Researcher: An aspartate in a loop just beyond a helix marks this site on a DUF2622 domain-containing protein from Pseudomonadota.

The target sequence is: MANFTVRVELHNASSNDYENLHERMEAADFSRTITTTSGEVYHLPNAEYSYSGNKTIEYVRDLARDTAKRVKPNPAILVTKSDGTRRWSGLDED

The starting nanobody is: DVQLQESGGGLVQAGGSLRLSCAASGSLFSFEAVGWWRQAPGKEREFVARIKPDGNTRLADSVKGRFTISIDSAENTLALQMNRLKPEDTAVYYCFAIGEPIYWGQGTQVTVSS

Backbone model:
Amino acid sequence: MANFTVRVELHNASSNDYENLHERMEAADFSRTITTTSGEVYHLPNAEYSYSGNKTIEYVRDLARDTAKRVKPNPAILVTKSDGTRRWSGLDED
Amino acid sequence: DVQLQESGGGLVQAGGSLRLSCAASGSLFSFEAVGWWRQAPGKEREFVARIKPDGNTRLADSVKGRFTISIDSAENTLALQMNRLKPEDTAVYYCFAIGEPIYWGQGTQVTVSS
């Protein structure tokens, strides 16, 4: 089981396009939140997502790209595989 | 054009249960995914759960262990079983179906009193 952080940027997009993106990404298993080991839930920055699964980084990238393409063409996708722990500051608690 | 209609909302005491249903005008299995979002007063909409045609489910961490999502293939209805309800679960619950475009129901109010 691996964790991935995914950043998506849509080009020439409205706020409604980003809302559509969030809905489609969530349905495709890209969460807008992360959960601590103690059960606290935090919202990731806008257009960042967490994916958890036993998948390759290429699979996660392609799924994110294919999902985002349904909203706007040529989305920018960056996927980073966690080496264990992520750290953050300034995230809103759910 | 696909039409979705939620039912089963209402007022319930904390610790209680409710079962939401969503009827669809077309086969639920024709969509990439179907599920539920919710919106509490003054908050952004929040993902709750989704189910895919192959039976794969995903639930938000905030409802895992308390909510169950399913499709009744004979009735072509999507269901959300909500157990051990908390006041924080108070929201309008929306059925959705992922197609082109995304289809939404009108919403059903769930109110959990302490």

How do they meet?

Modeller: The structures and binding outcomes here are all computed, not measured. Numbering is sequential along each chain, with no antibody scheme. That aspartate is target Asp29, and the helix before it carries Glu23, Arg24, Glu26 and Ala27. The binder's CDR2 faces Glu26, Ala27 and Asp29, its CDR3 reaches Arg24, Ala27 and Arg70, and its framework aromatics lie against the helix.

Researcher: What does Arg58→Pro + Phe96→Leu + Ile102→Val do to the binder?

Modeller: The predicted effect is negative, and the variant cannot be placed reliably. Binder Arg58 had a salt bridge and hydrogen bond with target Glu26, Phe96 grazed Ala27, and Ile102 rested against Arg24. Proline cannot supply arginine's bonds, though any of the changes could contribute.

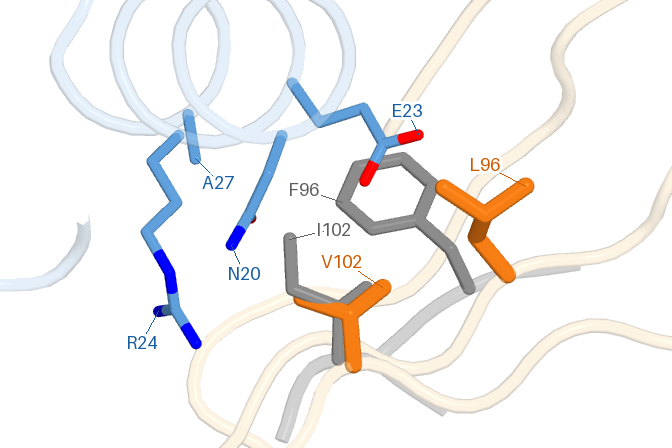
Binder Ile102→Val and Phe96→Leu near target Arg24 and Ala27, with old side chains gray, new ones orange and target residues blue. Throughout, dashed lines are the polar contacts of just the one model drawn; the text follows the consensus of the predictions, so the two can differ.

Researcher: And Gly99→Ala + Glu100→Met?

Modeller: That is predicted to be very damaging. Binder Gly99 hydrogen-bonded through its backbone to target Arg24, and Glu100 paired with Arg24 and Arg70. Methionine has no charge to offer them, which may be why no credible complex emerges.

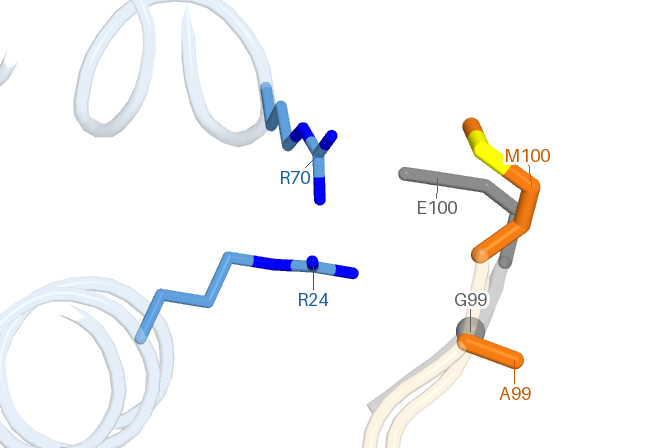
Binder Gly99→Ala and Glu100→Met beside target Arg24 and Arg70.

Researcher: What about Gly99→Asn alone?

Modeller: It is predicted to bind more weakly. The residue's backbone hydrogen bond moves from target Arg24 to Arg70, binder Glu100 gains a backbone bond to Arg24, and binder Ile98 leaves target Ala27. The loop seems to settle less favorably.

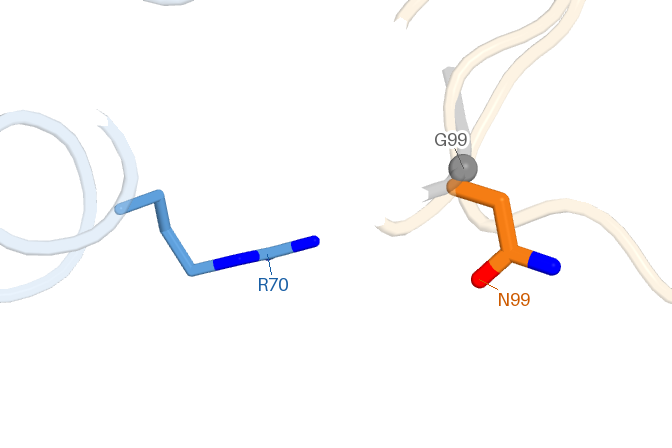
Binder Gly99→Asn with target Arg70.

Researcher: How does Lys52→Arg fare?

Modeller: The modelled interface improves. Binder Lys52 only brushed target Ala27 and Asp29, whereas arginine forms a salt bridge with Asp29. The charge is the same, so its longer reach and broad guanidinium group probably make the difference. This becomes the parent sequence, on which further changes are made.

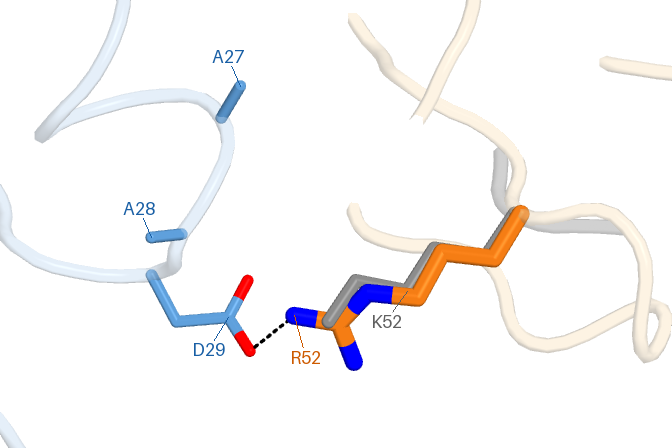
Binder Lys52→Arg beside target Ala27, Ala28 and Asp29.

Researcher: What follows from Arg58→Lys + Phe96→Ala + Gly99→Asn?

Modeller: This variant is more likely to bind, by the model, and becomes the parent sequence. Binder Lys58 keeps the salt bridge to target Glu26 and hydrogen-bonds to the backbone of Glu26, Ala28 and Phe30. Ala96 gives up a faint contact with target Ala27. Asn99, unfavorable alone earlier, here retains the backbone bond to target Arg24, so context seems to matter. No single change can take the credit.

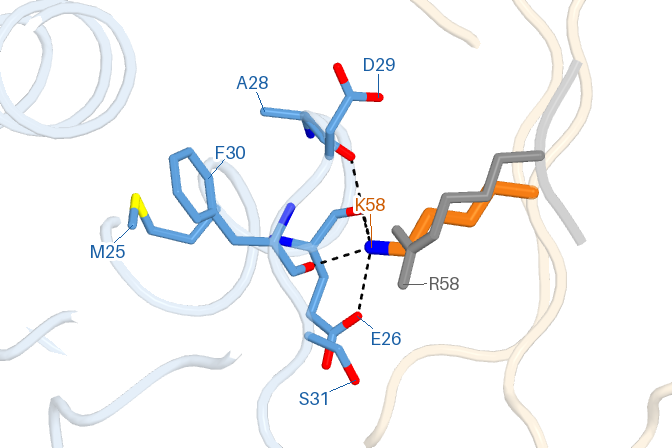
Binder Arg58→Lys among target Glu26, Ala28, Asp29 and Phe30.

Researcher: And Arg50→Gly + Ile98→Val + Asn99→Leu?

Modeller: The modelled interface deteriorates sharply, leaving the binder's position uncertain. Binder Arg50 paired with target Asp29 and bonded to the backbone of Ala27, Ile98 leaned on Ala27, and Asn99 bonded to Arg24. Losing the whole arginine side chain is a plausible cause, though it is not isolated.

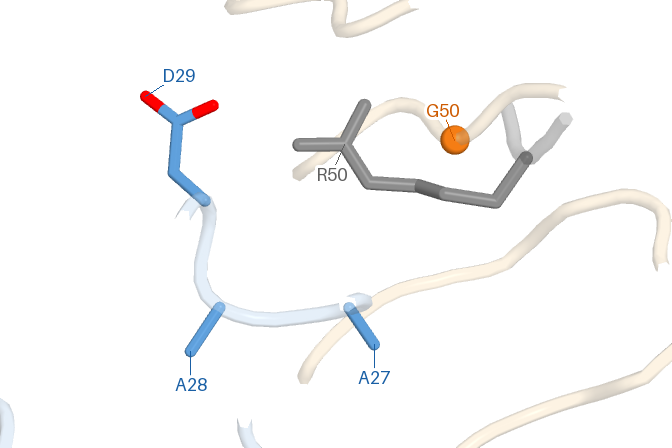
Binder Arg50→Gly near target Ala27, Ala28 and Asp29.

Researcher: What of Arg52→Lys + Lys58→Arg + Ile102→Pro?

Modeller: It is predicted to bind far more weakly, with no dependable arrangement. It removes the arginine that reached target Asp29, the lysine that bonded around Glu26, and the isoleucine against Arg24. Lys52 and Arg58 were both accommodated in the starting binder, so I suspect proline, which restricts the backbone.

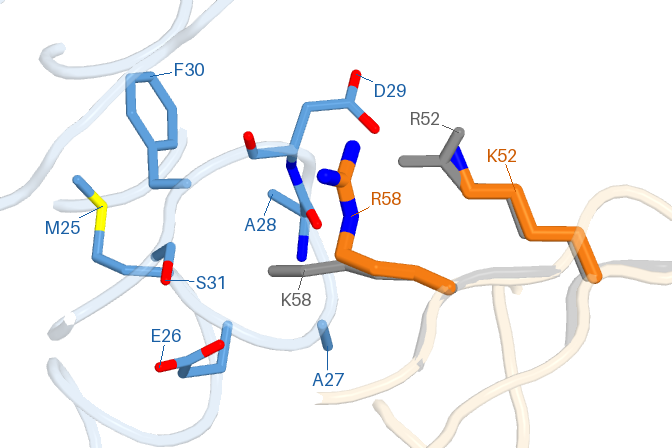
Binder Lys58→Arg and Arg52→Lys, laid onto the parent's pose, near target Glu26 and Asp29.

Researcher: How about Lys58→Arg + Asn99→Ser?

Modeller: The pair is predicted to be advantageous and is carried forward. Binder Arg58 lacks lysine's bonds to target Ala28 and Phe30, but keeps those to Glu26 and lies against Asp29, adding a salt bridge there. Ser99 preserves the backbone bond to target Arg24. Spanning the acidic residues may help, although serine's share is unknown.

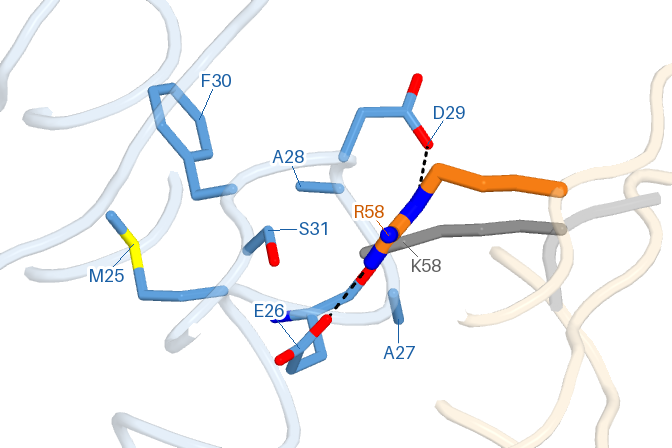
Binder Lys58→Arg with target Glu26, Ala28, Asp29 and Phe30.

Researcher: What does Pro101→Tyr do?

Modeller: It is predicted to be tolerated, with no clear gain, so the parent sequence stays. Either residue only skims target Arg24. Binder Ser99 and Glu100 gain backbone bonds to target Arg70 and Arg24 respectively, while Ile98 loses its contact with Ala27 and Glu100 its bridge to Arg70. These shifts may cancel out.

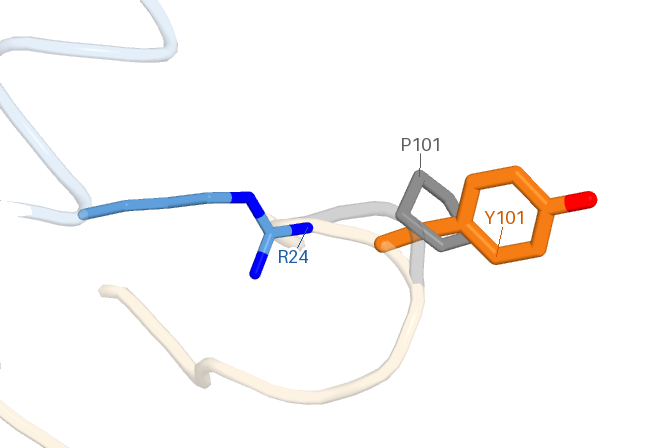
Binder Pro101→Tyr beside target Arg24.

Researcher: And Ala96→Phe + Pro101→Asp + Ile102→Pro?

Modeller: The predicted effect is strongly negative, and no trustworthy complex results. Binder Ala96 and Pro101 had little or no target contact, while Ile102 lay against target Arg24. Losing that contact, or reshaping CDR3 by shifting its proline, could be responsible.

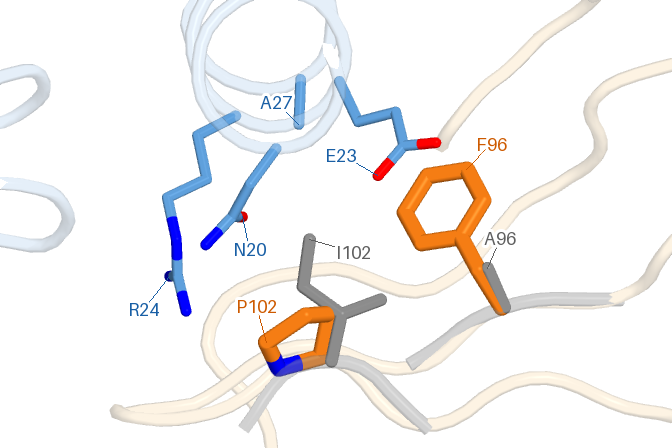
Binder Ile102→Pro and Ala96→Phe, overlaid on the parent's pose, near target Arg24 and Ala27.

Researcher: What happens with Glu100→Trp + Ile102→Trp?

Modeller: By the model, it is much less likely to bind, and its placement is unresolved. Tryptophan cannot replace binder Glu100's salt bridges to target Arg24 and Arg70, and may be too bulky where Ile102 met Arg24.

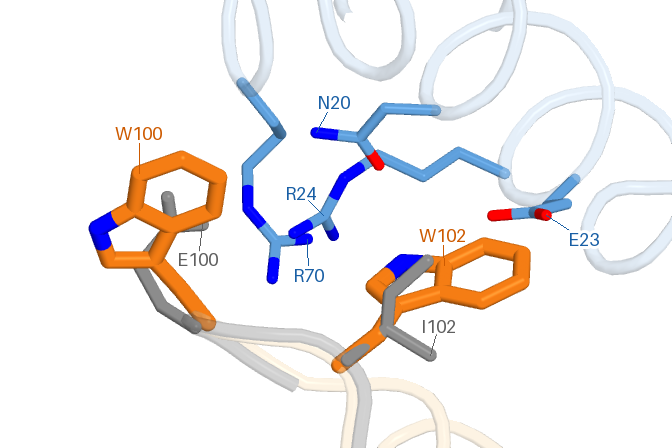
Binder Glu100→Trp and Ile102→Trp, laid onto the parent's pose, beside target Arg24 and Arg70.

Researcher: And Arg58→Val by itself?

Modeller: That is predicted to be severely damaging. Valine loses arginine's salt bridges to target Glu26 and Asp29 and its bond to the Glu26 backbone, and hardly reaches Asp29. A new hydrogen bond from binder Trp37 to Glu26 does not compensate. This single change suggests the position needs a long, positive side chain.

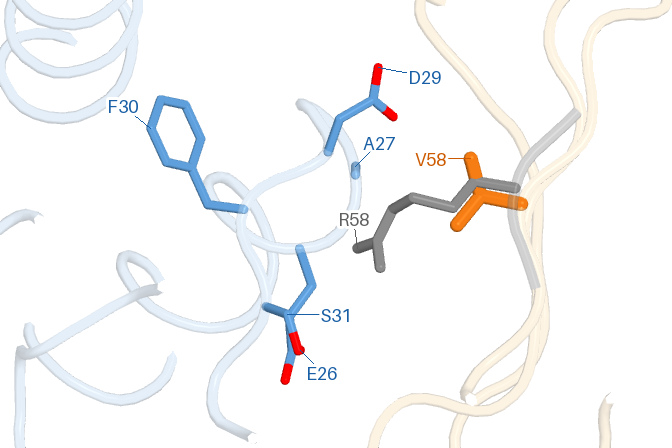
Binder Arg58→Val near target Glu26 and Asp29.

Researcher: How does Arg58→Lys + Ile98→Gly + Glu100→Arg come out?

Modeller: Binding is predicted to be much weaker, and the model finds no convincing fit. Lysine has served at binder position 58 before, so the other changes look likelier causes. Glycine removes the side chain that met target Ala27, and Arg100 brings positive charge where glutamate paired with target Arg24 and Arg70.

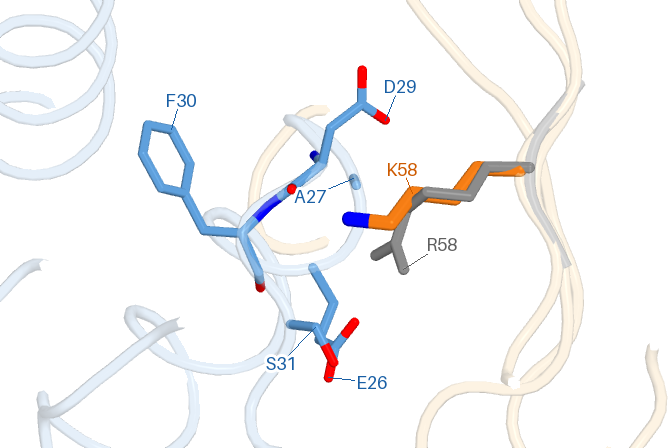
Binder Arg58→Lys, superposed on the parent's pose, near target Glu26 and Asp29.

Researcher: What about Arg50→Lys + Ile102→Leu?

Modeller: The modelled interface deteriorates greatly, and no new contacts can be trusted. Both changes preserve chemical class, so shape probably matters, whether in binder Arg50's hold on target Ala27 and Asp29, Ile102's fit against Arg24, or both.

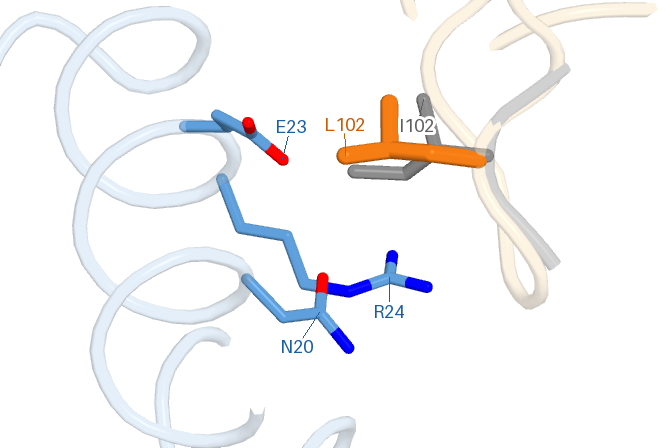
Binder Ile102→Leu, laid onto the parent's pose, beside target Asn20, Glu23 and Arg24.

Researcher: And Arg50→Leu + Ile98→Thr + Ser99→Ala?

Modeller: Here the predicted effect is heavily negative, with the docking left in doubt. Leucine cannot make binder Arg50's polar bonds to target Ala27 and Asp29, and threonine offers Ala27 less hydrophobic surface than Ile98 did. Alanine could in principle keep Ser99's backbone bond to target Arg24, but the effects cannot be separated.

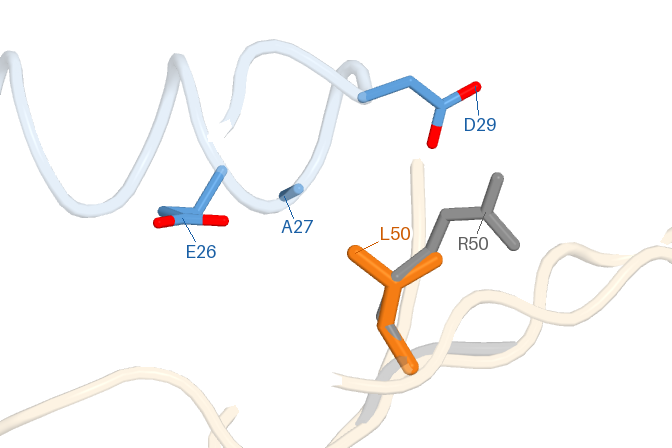
Binder Arg50→Leu, overlaid on the parent's pose, near target Glu26, Ala27 and Asp29.

Researcher: What does Ser99→Trp give?

Modeller: The predicted effect is about neutral, and serine stays. Tryptophan keeps the bond to target Arg24, which comes from the binder's backbone. That may explain why so different a side chain fits.

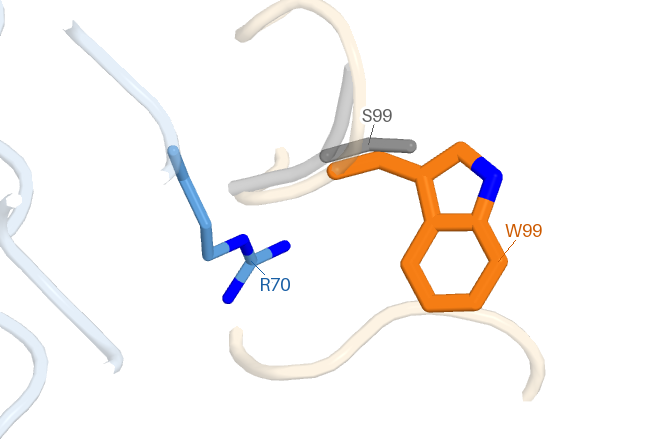
Binder Ser99→Trp beside target Arg70.

Researcher: And Arg52→His + Arg58→Gly?

Modeller: The variant is far less likely to bind, by the model. Binder His52 trades the salt bridge with target Asp29 for a hydrogen bond to the Ala27 backbone, and Gly58 makes no lasting contact. The acidic patch loses positive partners, which probably explains the result.

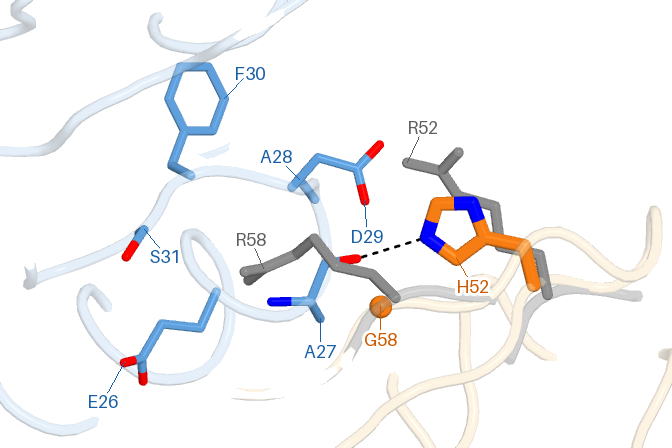
Binder Arg52→His and Arg58→Gly near target Glu26, Ala27 and Asp29.

Researcher: Which design is best overall?

Modeller: The one carrying Lys52→Arg + Phe96→Ala + Gly99→Ser. It is predicted to bind much more tightly than the starting nanobody, and its interface is modelled with confidence.

Its sequence is: DVQLQESGGGLVQAGGSLRLSCAASGSLFSFEAVGWWRQAPGKEREFVARIRPDGNTRLADSVKGRFTISIDSAENTLALQMNRLKPEDTAVYYCAAISEPIYWGQGTQVTVSS

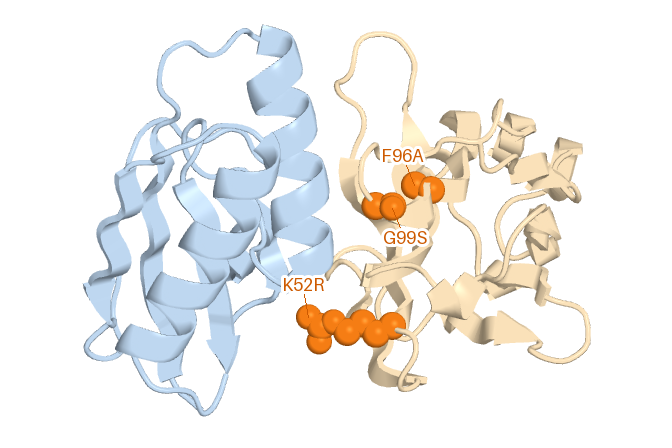
The whole final complex, with the target pale blue, the binder pale orange and side chains that differ from the start as orange spheres.

Researcher: So what does this target want from a binder?

Modeller: The predictions favor arginines at binder positions 50, 52 and 58, facing the target stretch from Glu26 to Asp29. Single changes support 52 and 58, with lysine also workable at 58, while the case for 50 rests on combined changes.

In CDR3 they favor acidic Glu100 opposite target Arg24 and Arg70, with Ile98 against Ala27 and Ile102 against Arg24, again judging from combinations. Binder position 99 accepts varied side chains where its backbone bond to Arg24 survives, 101 tolerates tyrosine, and alanine suffices at 96. The framework was never varied, but its Trp37, Phe47 and Trp104 cover target Glu23 and Glu26, and its Glu44 and Arg45 pair with target Arg32 and Glu23.

The predictions argue against short, uncharged residues at binder position 58 and, less directly, against replacing Arg50, removing the negative charge at 100, shrinking Ile98 or reshaping Ile102.